Engineer: The target is a thioredoxin family protein from Microbacteriaceae.

Target sequence: MKLLFFASSFCEPCIQTRAVLDQASTLVPALTIAELDAVSHEAEAERAGIRSTPTVIVLDQDDAEVFRAEGVPTLNQVLVALAKAV

Starting binder: NLKKKVKKAYKGFDKAYKAFEKVGEKDVKAAEKARNAAKKYLDALRELLEDALENGGGEEDFDDTLAELLKDAIVKLDELNELLAEYKAKAAN

Modelled complex:
């Protein structure tokens, strides 16, 4: 299970999102999180269609997107997304 | 309807997973049965919780008990998937 977290500097919602993702990673140890700065990784952000930060994307075992949230997701939204990906 | 589906799938999962635990990782058929039952249970839970999120608006309608069950099912299904992948890799030798 993979999760892409697009973030930026000086972004308070990104801080809140990171806290949610840390909780999810603790609950589901097999979760792999890649945090990408949307400015430093502009090409990746463009390919993923990132319009704002934070944006959270969950990929299944075939790297297909099963969930996307713009803004701060809840832990429960993340868990439901992981249920789709596993 | 969704709660009924979850309850039925839970009974199948609970039985198959307990049987898997008793025989351990050596029994591929017990692991396969547990994995298939876990997948059915997880899908039923996910449908129920997706409905709750859509109609209820977040954490308040997402019972902590249901979230814990979802997390537990995710972890167990992932472990069974990894175990079965290891069996297939060894059998291909």
């Amino acid at each position: 299970m993979k999760l892409l977290f697009f973030a930026s500097s000086f972004c308070e919602p990104c801080i809140q999102t990171r806290a949610v993702l840390d909780q999810a990673s603790t609950l589901v140890p097999a979760l792999t999180i890649a945090e990408l700065d949307a400015v430093s990784h502009e090409a990746e952000a463009e390919r993923a269609g990132i319009r704002s930060t934070p944006t959270v994307i969950v990929l299944d075992q075939d790297d297909a997107e099963v969930f996307r949230a713009e803004g701060v997701p809840t832990l429960n939204q993340v868990l439901v997304a992981l249920a789709k990906a596993v | 309807n969704l709660k009924k589906k979850v309850k039925k799938a839970y009974k199948g999962f609970d039985k198959a997973y307990k049987a898997f635990e008793k025989v351990g990782e050596k029994d591929v058929k017990a692991a396969e049965k547990a994995r298939n039952a876990a997948k059915k249970y997880l899908d039923a839970l996910r449908e129920l919780l997706e409905d709750a999120l859509e109609n209820g608006g977040g954490e308040e309608d997402f019972d902590d008990t249901l979230a814990e069950l979802l997390k537990d099912a995710i972890v167990k299904l992932d472990e069974l998937n990894e175990l079965l992948a290891e069996y297939k890799a060894k059998a291909a030798n």

Analyst: Every structure and change in binding here is a computed prediction, unconfirmed by measurement.

Engineer: Leu53, in the binder's second helix, rests against target Gln77 and Val80. Say we engineer Leu53→Gln. Predicted gain, loss, or no real change in binding?

Analyst: A predicted loss. Glutamine only grazes target Asn76, Gln77 and Val80, and binder Phe62 loses Val80. A polar amide probably covers that valine less well than leucine does.

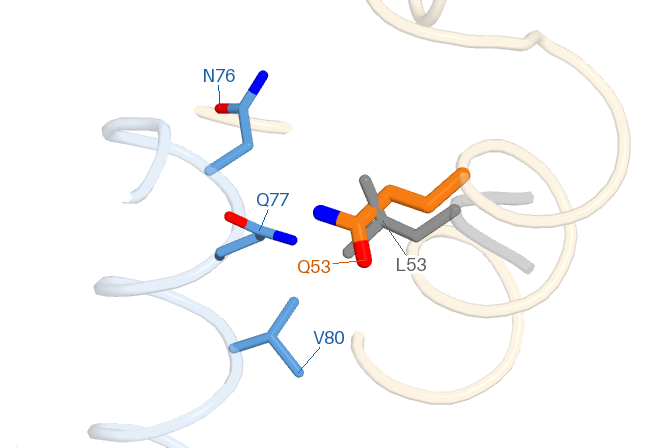
Leu53→Gln near target Asn76, Gln77 and Val80, with the old side chain gray, the new one orange and target residues blue. Here and below, any dashes link polar atoms that lie close in one sampled model; a bond that most other predictions lack is treated as absent in the text.

Engineer: Ile74, in the binder's third helix, nestles among target Met1, Val28, Leu82, Ala83 and Val86. Does Ile74→Leu improve predicted affinity?

Analyst: No, it drops sharply, and the complex has no reliable modelled arrangement. Leucine is just as large and greasy but branches farther from the backbone, so this pocket seems to select for shape.

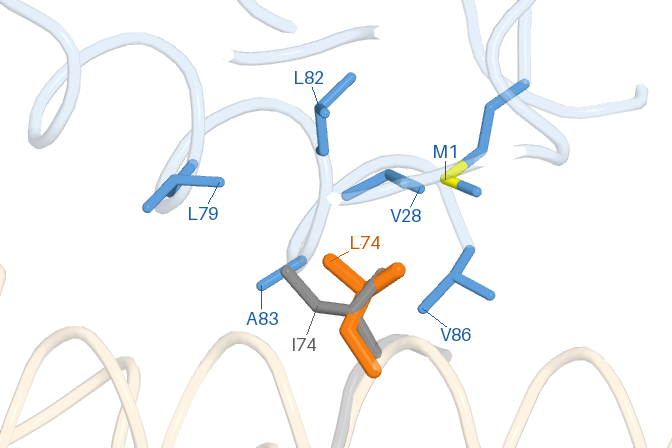
Ile74→Leu amid target Met1, Val28, Leu79, Leu82, Ala83 and Val86.

Engineer: Binder Arg46, in the second helix, contacts target Ala83 and Lys84; Leu70, in the third, contacts target Leu79 and Val80. Claim: Arg46→Lys + Leu70→Ile binds about as well as the parent sequence. True or false?

Analyst: False; predicted binding is much weaker, with no dependable placement on the target. The mutations preserve charge and hydrophobicity, which again suggests shape matters, though either could be responsible.

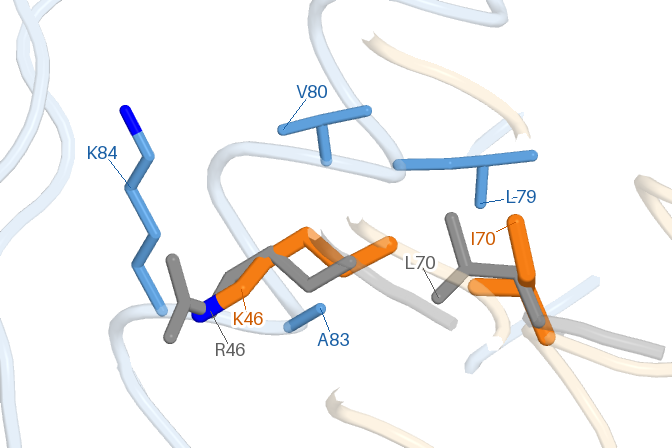
Arg46→Lys + Leu70→Ile with target Leu79, Val80, Ala83 and Lys84.

Engineer: A turn beyond the pocket-filling Ile74, binder Leu77 leans on target Val86. Suppose we make Ile74→Gln + Leu77→Ile. Gain, loss, or no real change?

Analyst: A large predicted loss, and the docking is again uncertain. Burying an amide in a nonpolar pocket is a plausible cause, but the mutation at 77 may contribute.

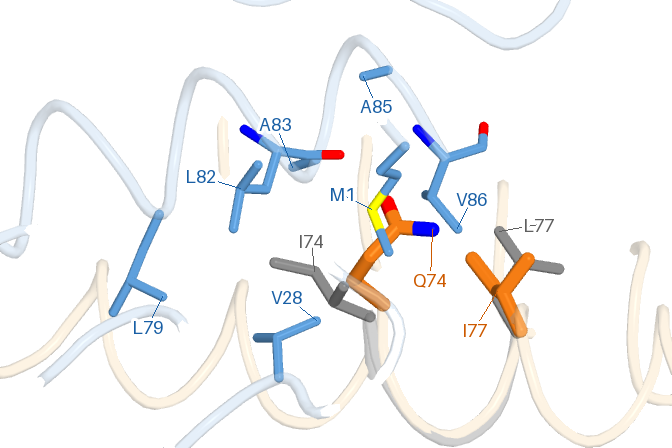
Ile74→Gln + Leu77→Ile, laid onto the earlier design's pose, with target Met1, Val28, Leu79, Leu82, Ala83, Ala85 and Val86.

Engineer: Back to binder Leu53, against target Gln77 and Val80. Does Leu53→Val improve affinity?

Analyst: No, predicted affinity falls. Valine makes no lasting contact with the target, and binder Phe62 again loses Val80. Being nonpolar apparently isn't enough without leucine's reach.

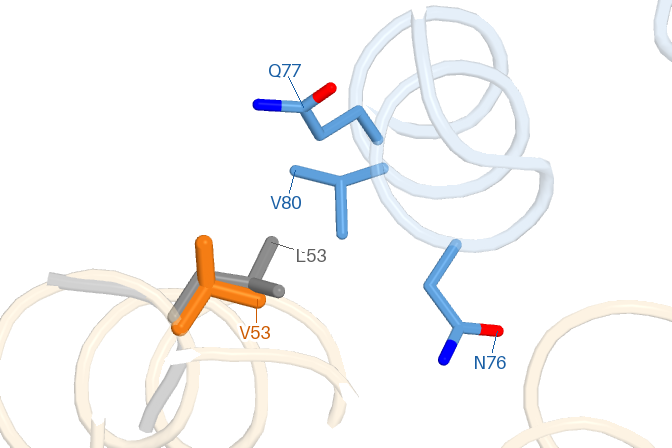
Leu53→Val near target Asn76, Gln77 and Val80.

Engineer: Asp78, in the binder's third helix, touches target Met1. Claim: Asp78→Met and the parent sequence bind about equally.

Analyst: False; the candidate is predicted to bind worse. Methionine reaches target Met1, Ala30 and Val86, but binder Ile74 loses Met1. The added contacts may come at the expense of the neighboring pocket's fit.

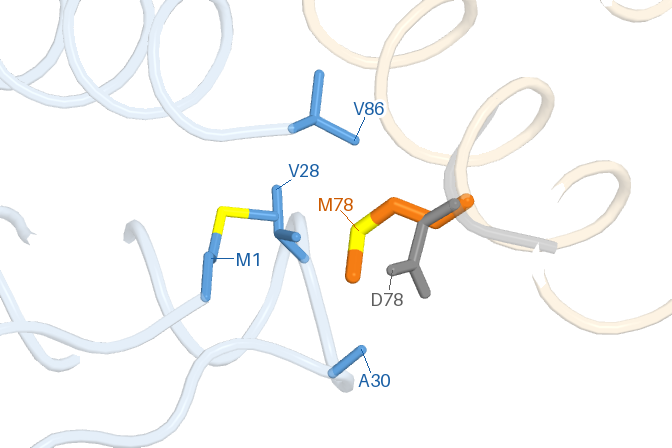
Asp78→Met with target Met1, Val28, Ala30 and Val86.

Engineer: Say we put Leu53→Thr at the binder position facing target Gln77 and Val80. Gain, loss, or neither?

Analyst: A computed loss. Threonine fails to hold contact with the target, and binder Phe62 comes off Val80, although binder Arg46 picks it up. Like valine, threonine is probably too short.

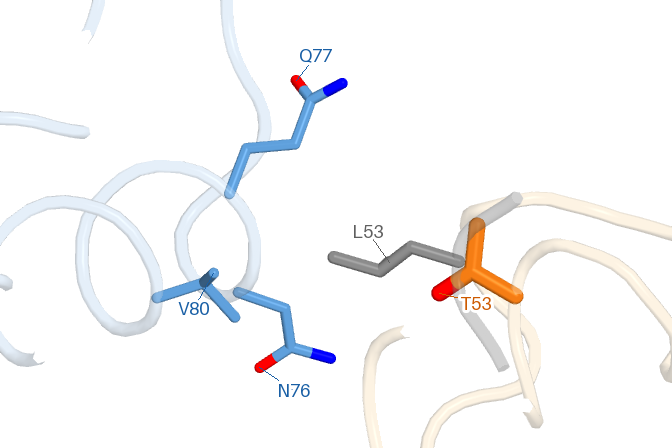
Leu53→Thr near target Asn76, Gln77 and Val80.

Engineer: Ala67, in the binder's third helix, just brushes target Asn76 and Leu79. Does Ala67→Leu improve affinity?

Analyst: No, predicted affinity is steady. Leucine brushes the same residues just as lightly, so the extra bulk seems to bury little.

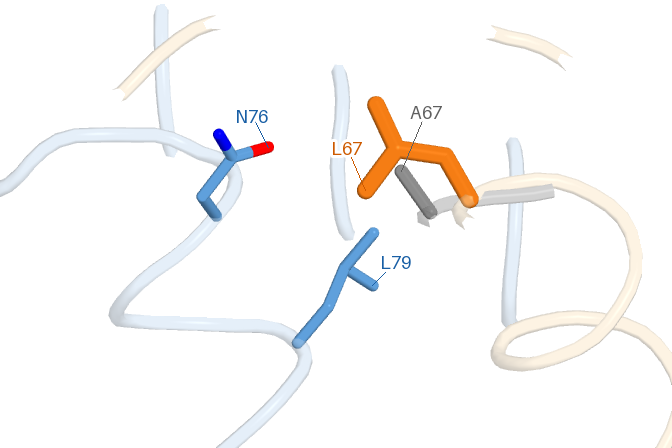
Ala67→Leu beside target Asn76 and Leu79.

Engineer: Glu59, in a binder loop, lies against target Thr74, and Leu53 still meets target Gln77 and Val80. True or false: Leu53→Asp + Glu59→Arg leaves binding about the same?

Analyst: False; modelled binding is weaker. Neither new residue stays on the target, and binder Phe62 loses Asn76 and Val80. Binder Leu49 takes up both and Arg46 gains Val80, apparently without compensating. A short, charged aspartate looks ill suited here, but its effect can't be separated from the arginine's.

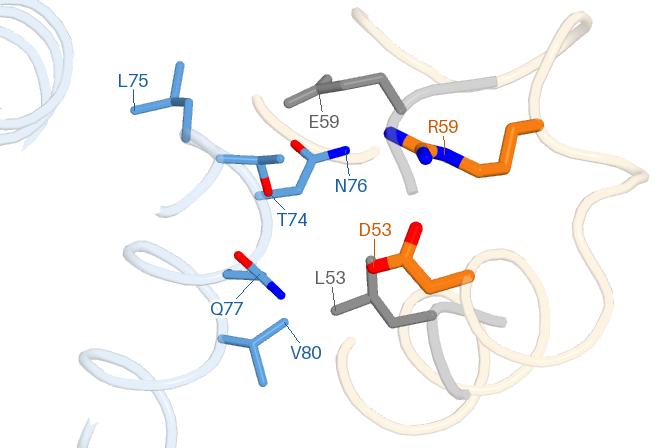
Leu53→Asp + Glu59→Arg with target Thr74, Leu75, Asn76, Gln77 and Val80.

Engineer: Lys71, in the binder's third helix, lies on target Leu27. Say we engineer Lys71→Ile. Gain, loss, or no real change?

Analyst: A large predicted gain, and this becomes the parent sequence. Isoleucine contacts both target Leu27 and Leu79, while binder Glu59 gains target Asn76. A branched hydrocarbon likely seals this leucine patch better than a flexible, charged lysine.

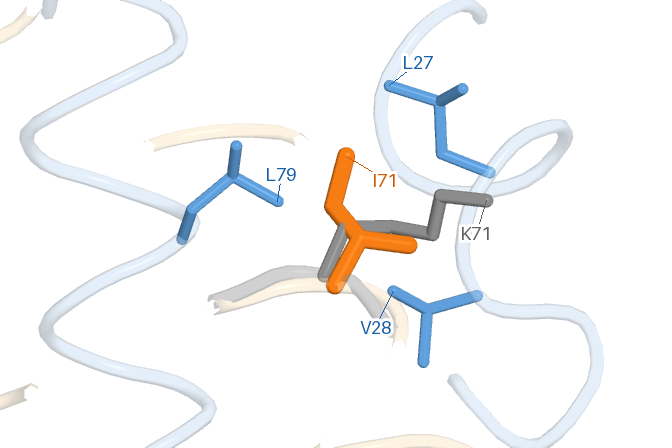
Lys71→Ile with target Leu27, Val28 and Leu79.

Engineer: Glu50, in the binder's second helix, contacts target Val80 and forms a salt bridge with target Lys84. Binder loop residue Phe62 covers target Asn76 and Val80. Does Glu50→Arg + Phe62→His improve affinity?

Analyst: No, predicted affinity drops. Both new residues lose hold of the target, as does binder Leu53, and binder Glu59 loses a hydrogen bond to Thr74. Binder Arg46, Leu49 and Leu70 gain some contacts. Putting a positive charge opposite Lys84 is a likely cost, though the histidine may share the blame.

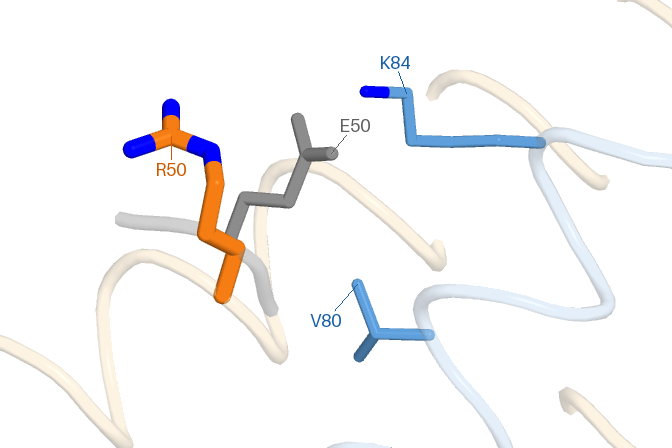
Glu50→Arg near target Val80 and Lys84.

Engineer: Take that same binder glutamate, on target Val80 and paired with Lys84. Claim: Glu50→Asp binds about as well as the parent sequence.

Analyst: False; it is predicted to bind worse. The salt bridge disappears, aspartate only skims Val80, and binder Leu53 loses target Gln77 and Val80. The charge is unchanged, so glutamate's extra carbon probably supplies necessary reach.

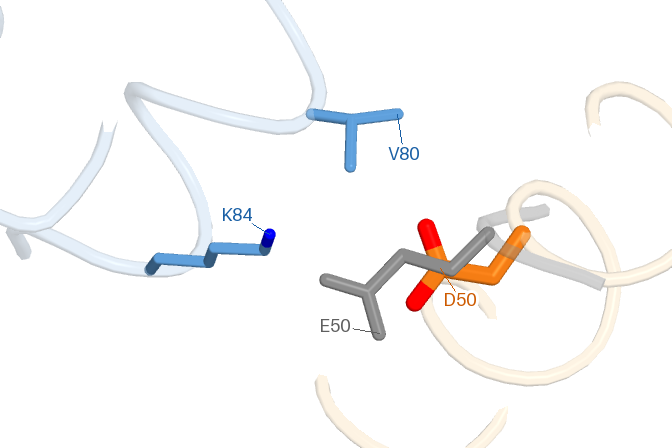
Glu50→Asp near target Val80 and Lys84.

Engineer: Leu42, in the binder's second helix, sits against target Ala83. Suppose we make Leu42→Tyr. Gain, loss, or no real change?

Analyst: A large predicted loss, with no trustworthy binding arrangement. Alanine's small side chain lets the helices approach closely, perhaps leaving no room for an aromatic ring.

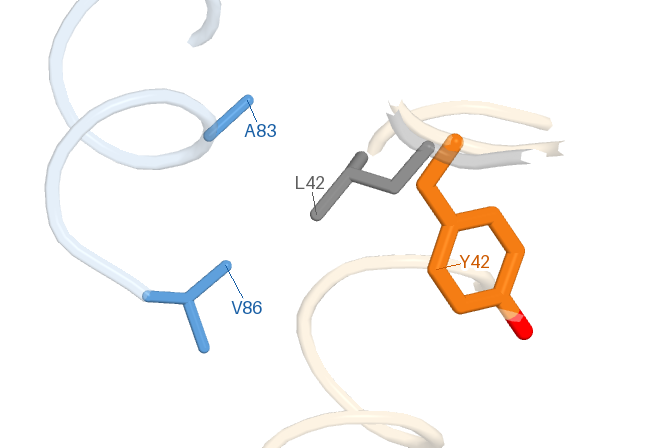
Leu42→Tyr near target Ala83 and Val86.

Engineer: With Ile71 in place, binder Ala67 lightly touches target Asn76. Does Ala67→Leu improve affinity in this setting?

Analyst: No, computed affinity holds steady. Leucine now settles against target Asn76 and Leu79, yet brings no clear benefit. The position seems to tolerate bulk without needing it.

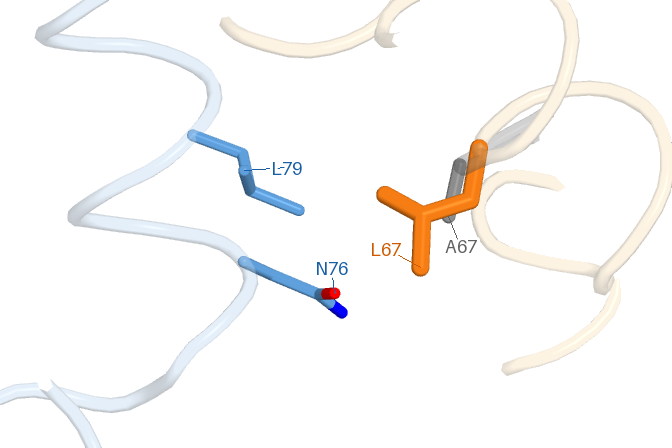
Ala67→Leu in the Ile71 binder, beside target Asn76 and Leu79.

Engineer: Binder Phe62 covers target Asn76 and Val80. Claim: Phe62→Val and the parent sequence bind about equally.

Analyst: False; the candidate is predicted to bind better and becomes the parent sequence. Valine merely grazes Asn76. Binder Leu49 gains target Val80, while Leu53 and Leu70 lose it and Leu53 also leaves target Gln77. These contacts don't explain the gain.

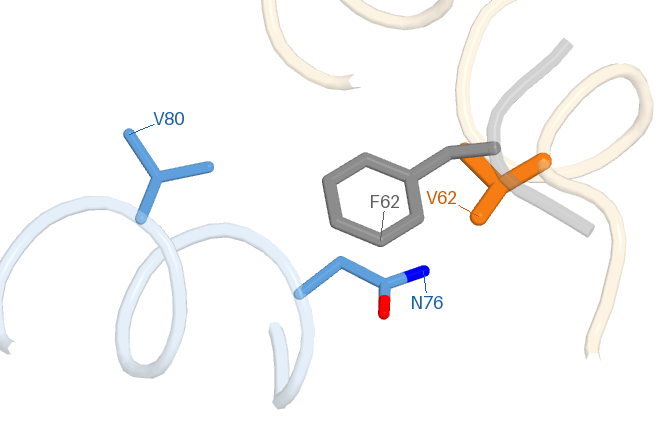
Phe62→Val near target Asn76 and Val80.

Engineer: Say we engineer Asp78→Asn, where the binder touches target Met1. Gain, loss, or no real change?

Analyst: No real change is predicted. Asparagine is similar in size and keeps the Met1 contact, so the negative charge appears dispensable.

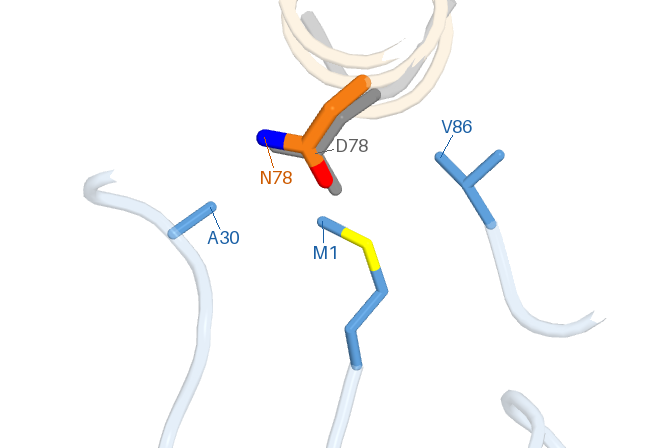
Asp78→Asn with target Met1, Ala30 and Val86.

Engineer: Ala37, in the binder's second helix, has no stable target contact, and Val62 grazes target Asn76. Does Ala37→Lys + Val62→Phe improve affinity?

Analyst: Yes, predicted affinity improves, and both mutations enter the parent sequence. Phe62 again covers target Asn76 and Val80, with a backbone hydrogen bond to Asn76. Binder Leu53 regains target Gln77 and Leu70 regains Val80, which Leu49 releases. Still, removing that phenylalanine was also a predicted gain, so the ring can't simply take the credit. Lys37 stays off the target, and any effect it has is presumably indirect.

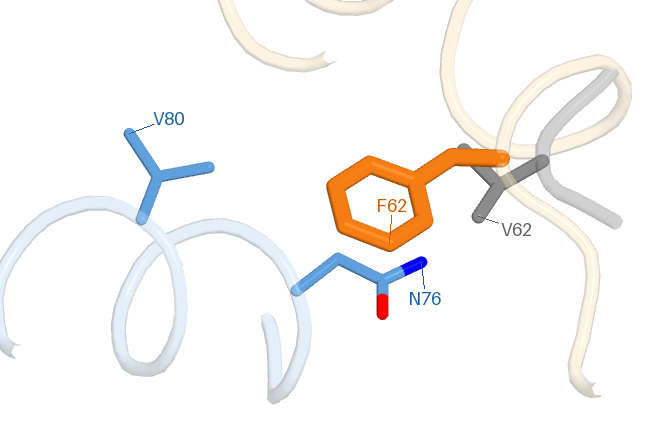
Val62→Phe with target Asn76 and Val80.

Engineer: Binder Asp43, in the second helix, skims target Ala83. Binder Glu59 now rests on target Thr74 and Asn76 and hydrogen-bonds to both. True or false: Asp43→Asn + Glu59→Tyr leaves binding about the same?

Analyst: True, by prediction. Asn43 still skims Ala83, while Tyr59 only brushes Thr74 and lacks the hydrogen bonds. Those bonds may be worth little in competition with water, unless the other mutation offsets their loss.

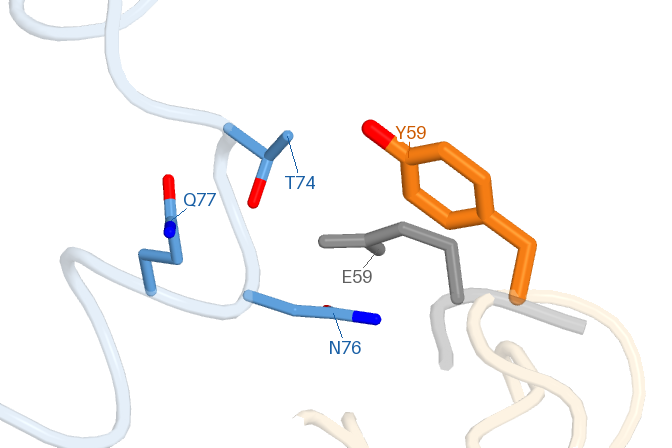
Glu59→Tyr near target Thr74, Asn76 and Gln77.

Engineer: Binder Arg46 lies across target Val80, Ala83 and Lys84, close to the lysine's like charge, and binder Asp78 touches target Met1. Say we engineer Arg46→Glu + Asp78→Tyr. Gain, loss, or no real change?

Analyst: No real predicted change, so neither is kept. Glu46 retains those contacts and forms a salt bridge with Lys84. Tyr78 reaches target Met1, Ala30 and Val86, but binder Ile74 loses target Val28. As with methionine, bulk at 78 seems to disturb Ile74; the mutations may cancel, or both may matter little.

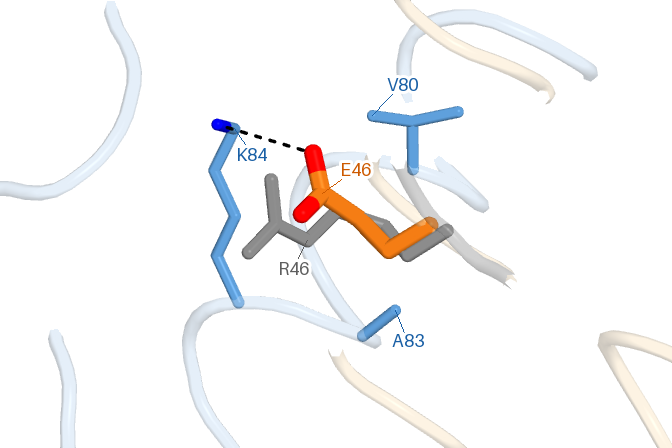
Arg46→Glu with target Val80, Ala83 and Lys84.

Engineer: Which design is best overall, and what does this target want?

Analyst: The best carries Ala37→Lys + Lys71→Ile, with Phe62 restored. It is predicted to bind far better than the start, with a confidently modelled interface.

Final binder: NLKKKVKKAYKGFDKAYKAFEKVGEKDVKAAEKARNKAKKYLDALRELLEDALENGGGEEDFDDTLAELLIDAIVKLDELNELLAEYKAKAAN

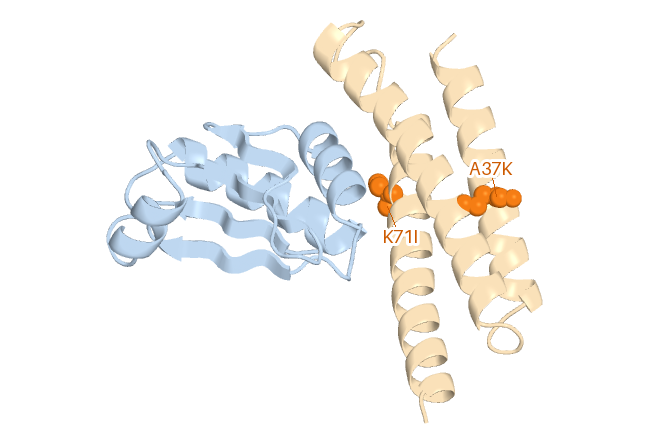
The final complex, with the target pale blue, the binder pale orange and side chains that differ from the start as orange spheres.

Analyst: The predictions favor closely fitted aliphatic side chains along the target's last helix and the nonpolar surface beside it. On the binder, that means isoleucine at 71 against target Leu27 and Leu79, the clearest gain, and isoleucine at 74 among target Met1, Val28, Leu82 and Ala83. They favor leucine at 42 over target Ala83 and Val86, and at 53 by target Asn76 and Gln77. Binder Leu70 and Leu77 complete the surface, though neither was changed alone.

Among polar residues, they favor glutamate at binder 50, long enough to pair with target Lys84. Binder Arg46 and Glu59 contact the target without being shown to be essential. Position 62 accommodates phenylalanine or valine, 67 alanine or leucine, and 78 aspartate or asparagine.

They disfavor reshaping binder Ile74, tyrosine at 42, shorter or polar residues at 53, aspartate at 50 and methionine at 78. Extra contacts alone don't guarantee stronger predicted binding, and even a swap between isomers can cost the fit.